Student: The target is succinate dehydrogenase assembly factor 2 from Methylicorpusculum: MANISQLRWQCRRGTLELDLMLMRYLEACYECASPDEQAWFVELLTLQDNVLMPLLMGEQQAETENLRFIVEKIRSVPPSQSVSP

The starting antibody Fv is: VH: EVQLLESGGGLVQPGGSLRLSCAASGFTFSLYGMSWVRQAPGKGLEWVSAITGRLGTAYYADSVKGRFTISRDNSKNTLYLQMNSLRAEDTAVYYCAKIGKFELYWGQGTLVTVSS VL: DIQMTQSPSSLSASVGDRVTITCRASQSILDELNWYQQKPGKAPKLLIYAASNLKSGVPSRFSGSGSGTDFTLTISSLQPEDFATYYCQQDYRIIPPTFGQGTKVEIK

In silico complex, binder last:
Amino acid sequence: MANISQLRWQCRRGTLELDLMLMRYLEACYECASPDEQAWFVELLTLQDNVLMPLLMGEQQAETENLRFIVEKIRSVPPSQSVSP
Amino acid sequence: EVQLLESGGGLVQPGGSLRLSCAASGFTFSLYGMSWVRQAPGKGLEWVSAITGRLGTAYYADSVKGRFTISRDNSKNTLYLQMNSLRAEDTAVYYCAKIGKFELYWGQGTLVTVSS
Amino acid sequence: DIQMTQSPSSLSASVGDRVTITCRASQSILDELNWYQQKPGKAPKLLIYAASNLKSGVPSRFSGSGSGTDFTLTISSLQPEDFATYYCQQDYRIIPPTFGQGTKVEIK
């Protein structure tokens, strides 16, 4: 299981959009996810922001079923109790 | 090197309006979230607002919600803060900030004074 | 919101003194705490990130420690240029960033 602090670091992109979406999933879902789902999330974090942004915004589909699954899970997480729009 | 230069501060009466600008350079402006942080004279730092890079989703502190509007023009590398219905307690130095991975990158600040 | 409480609000010290400033978070923020220095009329300047990592170019007399809820900034031998106000800032919740109320370090 990957180190949570390292994962939080990898979720920080500086874009704000990606940071909020990735961190929300990590905090709500990651530790209770299956080992396969955890591995797919770790793989997703290796993508560059120009690839990752369209996937998480729903503008493109991921190339593999595994990445499509994790993208959909991330996009489905409701906003946390942080400051909202 | 990240450079942020605020402008538009000044003296305004309570109930008035003012628009702050922040000229950004040294980074790809459209990729990054931006923020406003203010500091009343002799007081601490208070977060005011943030805006995302791509979608322009805005977030506000409760103390300014409904009165202030953050916006950006990515073609001009400029961040804005429209301040309406100004109150004496809005008197502060307003800092433009770029959201980074570990830290905020700060401008020089611009002073807004709300006084009769 | 995560509230940050600094102590003391101010202190007086002499050049060469060891200075310790504390910061407490209202919930665990792991090690995700920054320390800023601010001089009058200037923007805040980052000293320490992630509780203990010294920003490049910051003198080694500055150090940070702590995790969870309790954090400490230490200046091992205060220099004339260190008279300033110091702020902790939690970096755990991206929005909103929250700051301690500040600690003013004054010449004795």
């Amino acid at each position: 299981m990957a180190n949570i602090s390292q994962l939080r670091w990898q979720c920080r992109r500086g874009t704000l959009e990606l940071d909020l979406m990735l961190m929300r999933y990590l905090e709500a879902c990651y530790e209770c996810a299956s080992p396969d789902e955890q591995a797919w999330f770790v793989e997703l974090l290796t993508l560059q922001d120009n690839v990752l942004m369209p996937l998480l915004m729903g503008e493109q589909q991921a190339e593999t079923e595994n990445l499509r699954f994790i993208v959909e899970k991330i996009r489905s997480v409701p906003p946390s109790q942080s400051v909202s729009p | 090197e990240v450079q942020l230069l605020e402008s538009g501060g000044g003296l305004v009466q309570p109930g008035g309006s003012l628009r702050l600008s922040c000229a950004a350079s040294g980074f790809t402006f459209s990729l990054y979230g931006m923020s406003w942080v203010r500091q009343a004279p002799g007081k601490g730092l208070e977060w005011v607002s943030a805006i995302t890079g791509r979608l322009g989703t805005a977030y506000y502190a409760d103390s300014v919600k409904g009165r202030f509007t953050i916006s950006r023009d990515n073609s001009k590398n400029t961040l804005y803060l429209q301040m309406n219905s100004l109150r004496a307690e809005d008197t502060a130095v307003y800092y433009c900030a770029k959201i980074g991975k570990f830290e905020l990158y700060w401008g020089q600040g611009t002073l807004v004074t709300v006084s009769s | 919101d995560i509230q940050m409480t600094q102590s003391p609000s101010s202190l007086s010290a002499s050049v060469g003194d060891r200075v310790t400033i504390t910061c407490r978070a209202s919930q665990s923020i792991l090690d995700e705490l920054n320390w800023y220095q601010q001089k009058p009329g200037k923007a805040p300047k980052l000293l320490i990130y992630a509780a203990s990592n010294l920003k490049s170019g910051v003198p080694s007399r500055f150090s940070g420690s702590g995790s969870g809820t309790d954090f400490t900034l230490t200046i091992s031998s205060l220099q004339p240029e260190d008279f300033a106000t110091y702020y902790c800032q939690q970096d755990y919740r991206i929005i909103p960033p929250t700051f301690g109320q500040g600690t003013k370090v004054e010449i004795k």

Tutor: Every structure and binding outcome here is predicted rather than measured.

Student: Numbering each chain sequentially, and leaving target residues unprefixed, what do HC L31→H, T52→N and L55→M do?

Tutor: Expected affinity is about unchanged, so the starting design remains the template. In CDR-H2, HC N52 still packs on L16 and E17 but loses threonine's hydrogen bond to E17. HC M55 keeps its backbone bond to E17 while leaving M57. HC H31, like the leucine, only grazes G14 and T15.

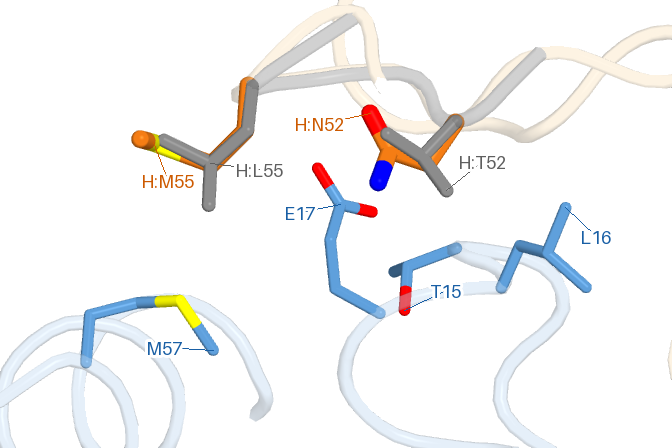
HC T52→N and L55→M near T15, L16, E17 and M57, with old side chains gray, new ones orange and target residues blue. Here and below, any dashes link polar atoms that lie close in one sampled model; the text counts only contacts that most of the models share.

Student: What about HC T52→H and L55→Y with LC L30→Q?

Tutor: This candidate is expected to be a weaker binder. HC H52 loses the hydrogen bond to E17, and HC Y55 trades its backbone bond to E17 for a bond to E59. LC position 30 stays marginal. Giving up both E17 bonds may be the cost.

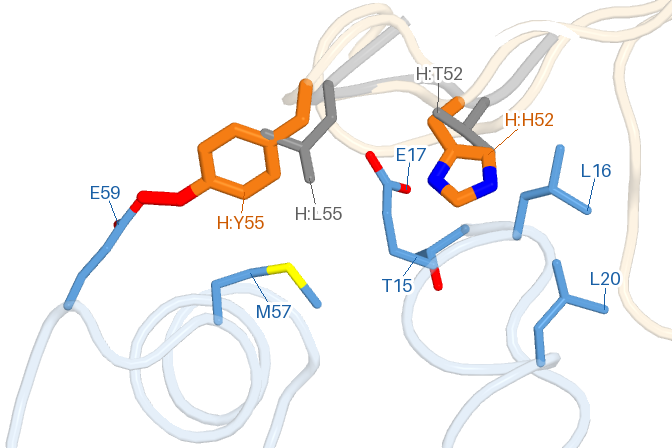
HC T52→H and L55→Y near L16, E17, M57 and E59.

Student: And HC G33→Q and A58→I with LC I94→Y?

Tutor: The calculation disfavors them. LC I94 in CDR-L3 packs on R12, D19 and L20, whereas tyrosine merely brushes L16. HC Q33 keeps the backbone bond to G14, but the pose shifts and HC T52 and G53 lose their bonds to E17. Added bulk at HC 33 or LC 94 could be responsible.

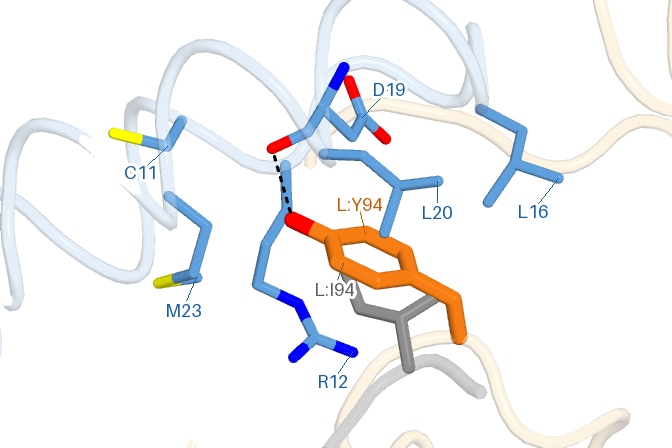
LC I94→Y near R12, L16, D19 and L20.

Student: What does HC A58→T do alone?

Tutor: Predicted affinity hardly moves. Alanine only skims P85 and threonine makes no lasting contact, so this position seems peripheral.

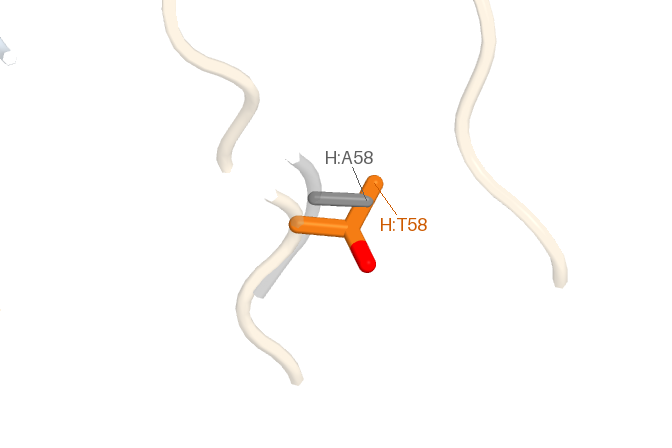
HC A58→T, with no target residue close enough to draw.

Student: How do HC G33→S, R54→V and Y59→F fare?

Tutor: They are expected to reduce affinity sharply, and no reliable pose emerges. Valine cannot make HC R54's salt bridge with E59, serine adds bulk where HC G33 bonds to G14, and phenylalanine removes the hydroxyl from HC Y59, which lies against L20. Their effects cannot be separated.

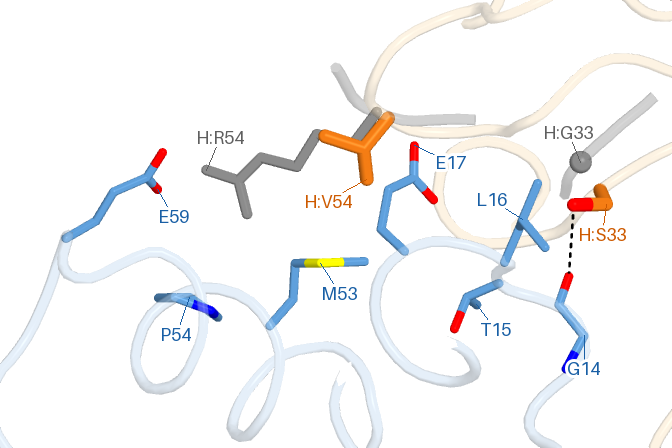
HC R54→V and G33→S with G14, E17, M53 and E59.

Student: What about HC T52→V by itself?

Tutor: A weaker binder is expected. Valine has threonine's shape without its hydroxyl. It keeps L16 but loses E17, and HC G53's bond to E17 goes too. Since the asparagine candidate holds level without a bond from position 52, I infer that small size and polarity matter more than that one bond.

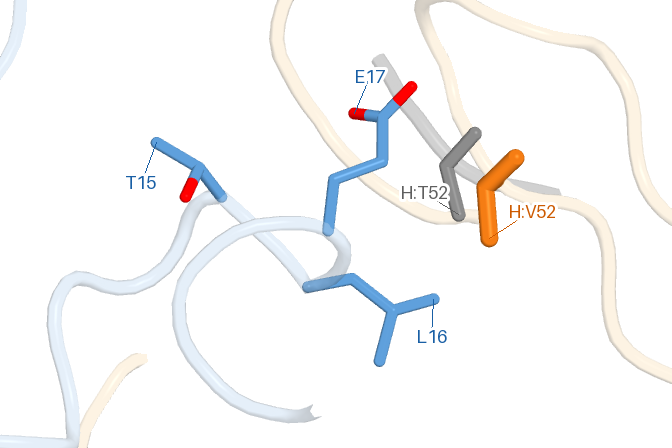
HC T52→V near T15, L16 and E17.

Student: And HC L31→D?

Tutor: The calculation favors it, and it becomes the template. This CDR-H1 residue barely reaches the target before or after. HC Y32 gains packing on T15 while HC F102 leaves W9, so the contacts offer no clear explanation.

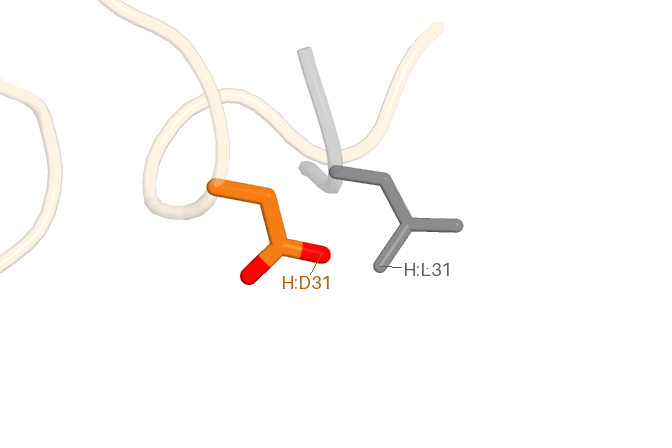
HC L31→D, with no target residue close enough to draw.

Student: What happens with HC I99→V and G100→T plus LC Y92→I?

Tutor: The combination is expected to reduce affinity. In CDR-H3, HC V99 loses isoleucine's packing on L16, while HC T100 stays marginal. LC I92 keeps the backbone bond to R8 but lacks the ring's packing. HC Y32 also leaves G14 and T15, and LC R93 nears the like-charged R12, so several changes may contribute.

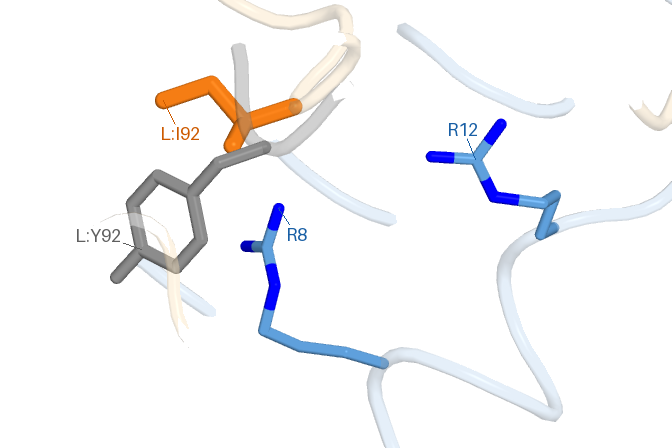
LC Y92→I near R8 and R12.

Student: How about HC K101→S?

Tutor: It is disfavored by the calculation. Lysine packs on R12 and G14 and makes two kinds of hydrogen bond with R12; serine retains only the one from its own backbone. It may be too short to cover this target loop.

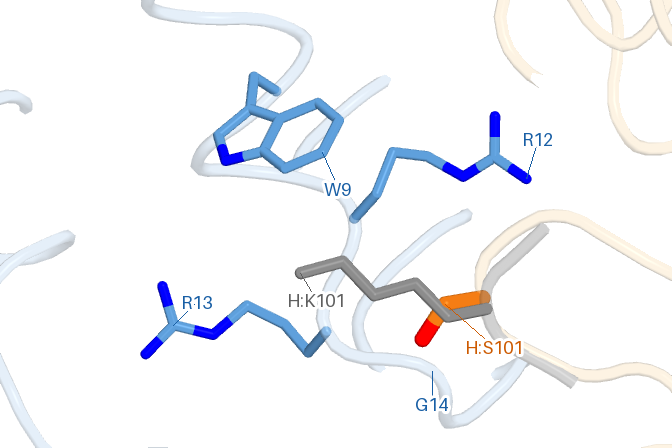
HC K101→S near W9, R12, R13 and G14.

Student: What do HC L55→R and G56→L with LC I94→L give?

Tutor: They give what is expected to be a stronger binder, and the new template. HC R55 preserves leucine's contacts with E17 and M57 and adds a salt bridge to E17, though it approaches the positive R24. LC L94 swaps R12 for L16, retaining D19 and L20. HC L56 makes no steady contact. Charge pairing and a better hydrophobic fit are both plausible, but neither is isolated.

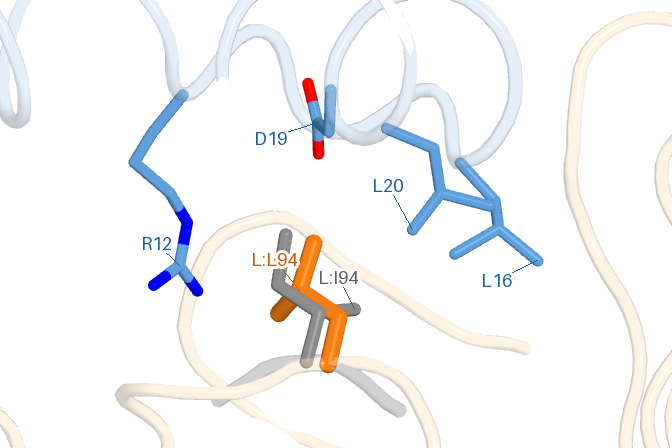
LC I94→L near R12, L16, D19 and L20.

Student: And HC D31→N, I99→S and K101→W?

Tutor: These are expected to enhance affinity, and all three enter the template. Each new residue touches only lightly: HC S99 gives up packing on L16, and HC W101 loses lysine's bond and packing at R12. However, HC G33 gains a backbone bond to T15, HC R54 packs on M57, and HC R55 reaches M21. Perhaps the neighboring loops settle more closely.

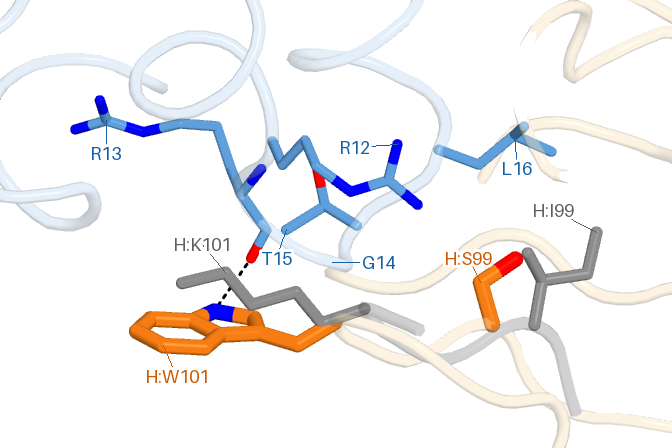
HC K101→W and I99→S along R12, R13, G14, T15 and L16.

Student: What about HC N31→T and G33→V with LC L30→N?

Tutor: The calculation strongly disfavors them and finds no dependable pose. HC 31 and LC 30 barely reach the target in the template, so I suspect HC V33, whose branched side chain may obstruct the backbone's approach to T15.

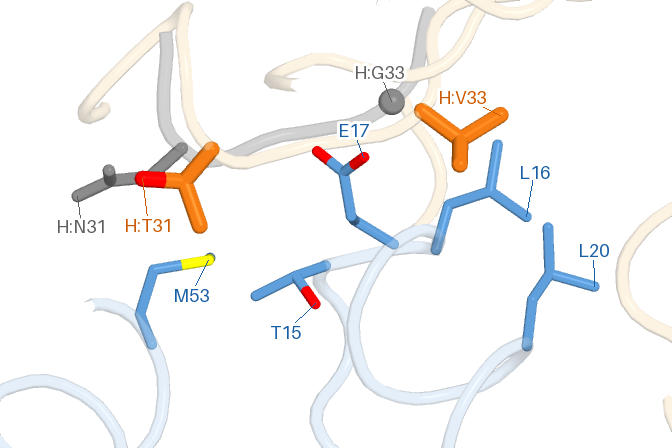
HC G33→V and N31→T, laid onto the template's pose near T15, L16 and M53.

Student: How do HC Y32→R and R55→M with LC E32→Y compare?

Tutor: Reduced affinity is expected. In CDR-L1, LC Y32 packs on R8, W9 and R12 but cannot replace glutamate's salt bridges to the two arginines. HC R32 loses G14 and HC M55 loses M21. The missing charge pairs are one likely cause.

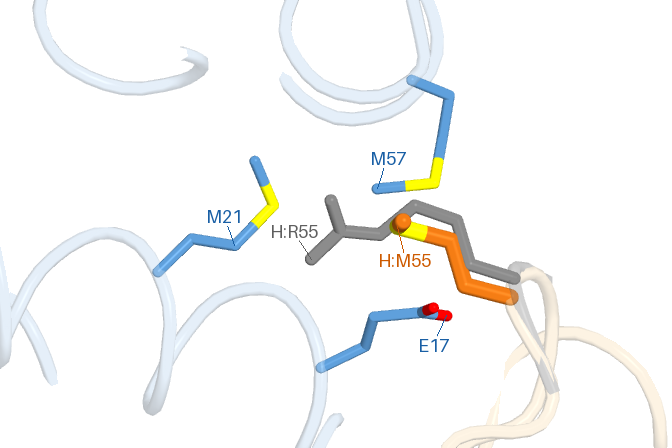
HC R55→M near E17, M21 and M57.

Student: And HC G33→L and W101→V with LC L30→W?

Tutor: This is expected to be a much weaker binder. HC V101 packs on R12 and LC W30 on R8, but the pose shifts. HC L33 bonds to G14 instead of T15, HC R55 loses packing on E17 and M21, and HC Y59 leaves L20. Again, a side chain at HC 33 may displace the interface.

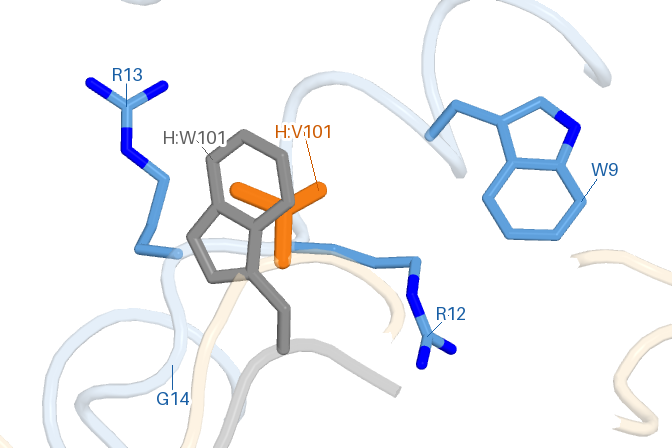
HC W101→V near W9, R12, R13 and G14.

Student: What does HC W101→Q do?

Tutor: The calculation shows no real preference, so tryptophan stays. Glutamine restores lysine-like bonds and packing at R12, yet tryptophan does as well with only light contact. Those bonds appear optional, and side-chain size may better explain serine's result.

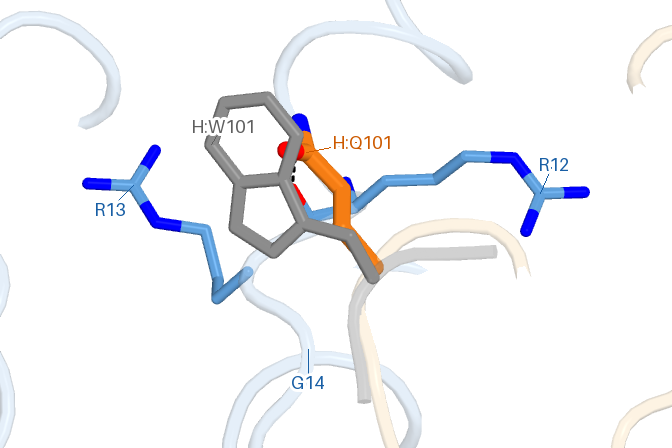
HC W101→Q near R12, R13 and G14.

Student: What about HC S99→Y with LC E32→K and I95→R?

Tutor: A large reduction in affinity is expected. LC K32 puts positive charge by R12 and forfeits both salt bridges. LC R95 abandons isoleucine's packing on L20, and LC Y92 loses R8. HC Y99 does pack on L16, but charge reversal and lost hydrophobic contact probably outweigh it.

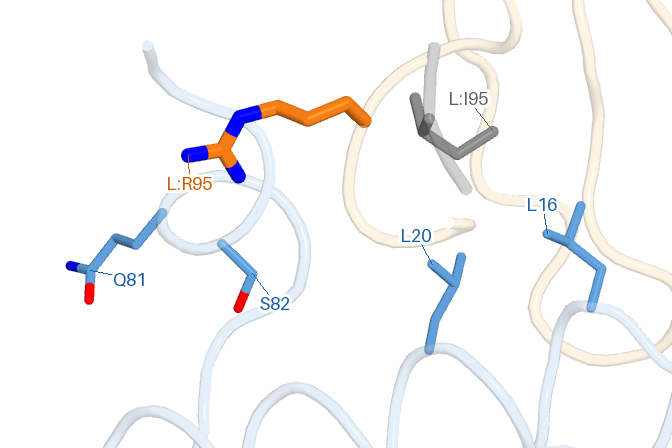
LC I95→R with L16, L20, Q81 and S82.

Student: And HC G100→N with LC L30→Y and Y92→S?

Tutor: They are disfavored by the calculation. HC N100 gains a backbone bond to G14, LC Y30 packs on R8, and LC S92 exchanges ring packing on R8 for another hydrogen bond. The contacts don't settle why, though both candidates replacing HC G100 and LC Y92 fall behind.

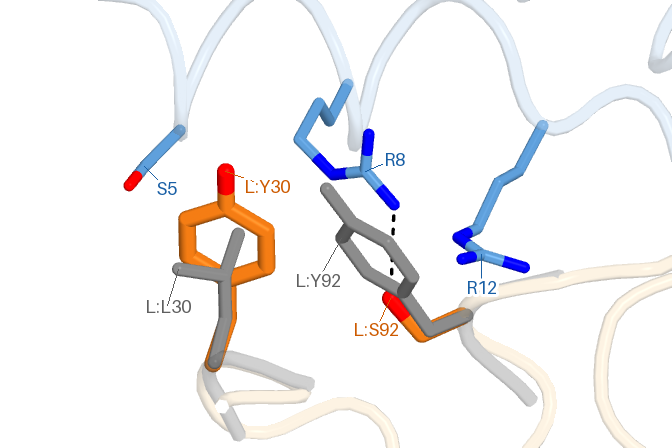
LC Y92→S and L30→Y near S5, R8 and R12.

Student: Which design comes out best?

Tutor: The template carrying HC L31→N, L55→R, G56→L, I99→S and K101→W with LC I94→L. It has a confidently modelled interface and is expected to be a far stronger binder than the start: VH: EVQLLESGGGLVQPGGSLRLSCAASGFTFSNYGMSWVRQAPGKGLEWVSAITGRRLTAYYADSVKGRFTISRDNSKNTLYLQMNSLRAEDTAVYYCAKSGWFELYWGQGTLVTVSS VL: DIQMTQSPSSLSASVGDRVTITCRASQSILDELNWYQQKPGKAPKLLIYAASNLKSGVPSRFSGSGSGTDFTLTISSLQPEDFATYYCQQDYRLIPPTFGQGTKVEIK

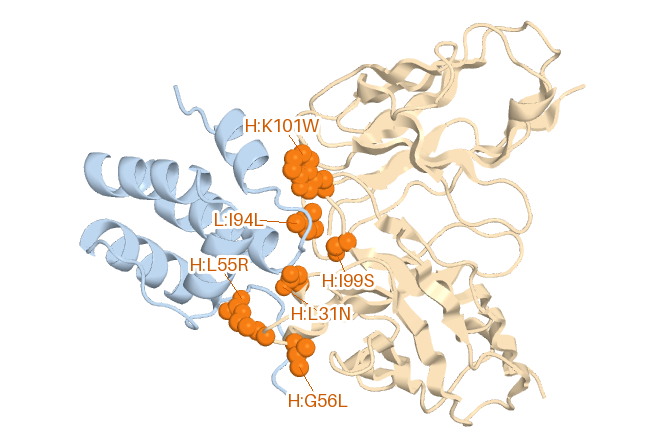
The final complex, with the target pale blue, the binder pale orange and side chains that differ from the start as orange spheres.

Student: So what does this target want from a binder?

Tutor: The predictions favor a close backbone approach to the G14–T15 loop, with glycine at HC 33. Around E17, they favor backbone bonds from HC 53 to 55 and a small polar residue at HC 52. HC R54 pairs with E59, and it and HC R55 lay their long side chains against the target's methionines.

On the other side, R8 and R12 suit acidic partners, LC E32 and D91, with LC Y92 packing on R8. The patch around L16 and L20 suits aliphatic residues at LC 94 and 95, helped by HC Y59. HC 101 accepts tryptophan or glutamine, and HC 99 can be small.

The calculation argues against valine at HC 52 and serine at HC 101. With less certainty, because these come only in combinations, it also argues against any side chain at HC 33, losing the acid at LC 32, tyrosine at LC 94 and arginine at LC 95.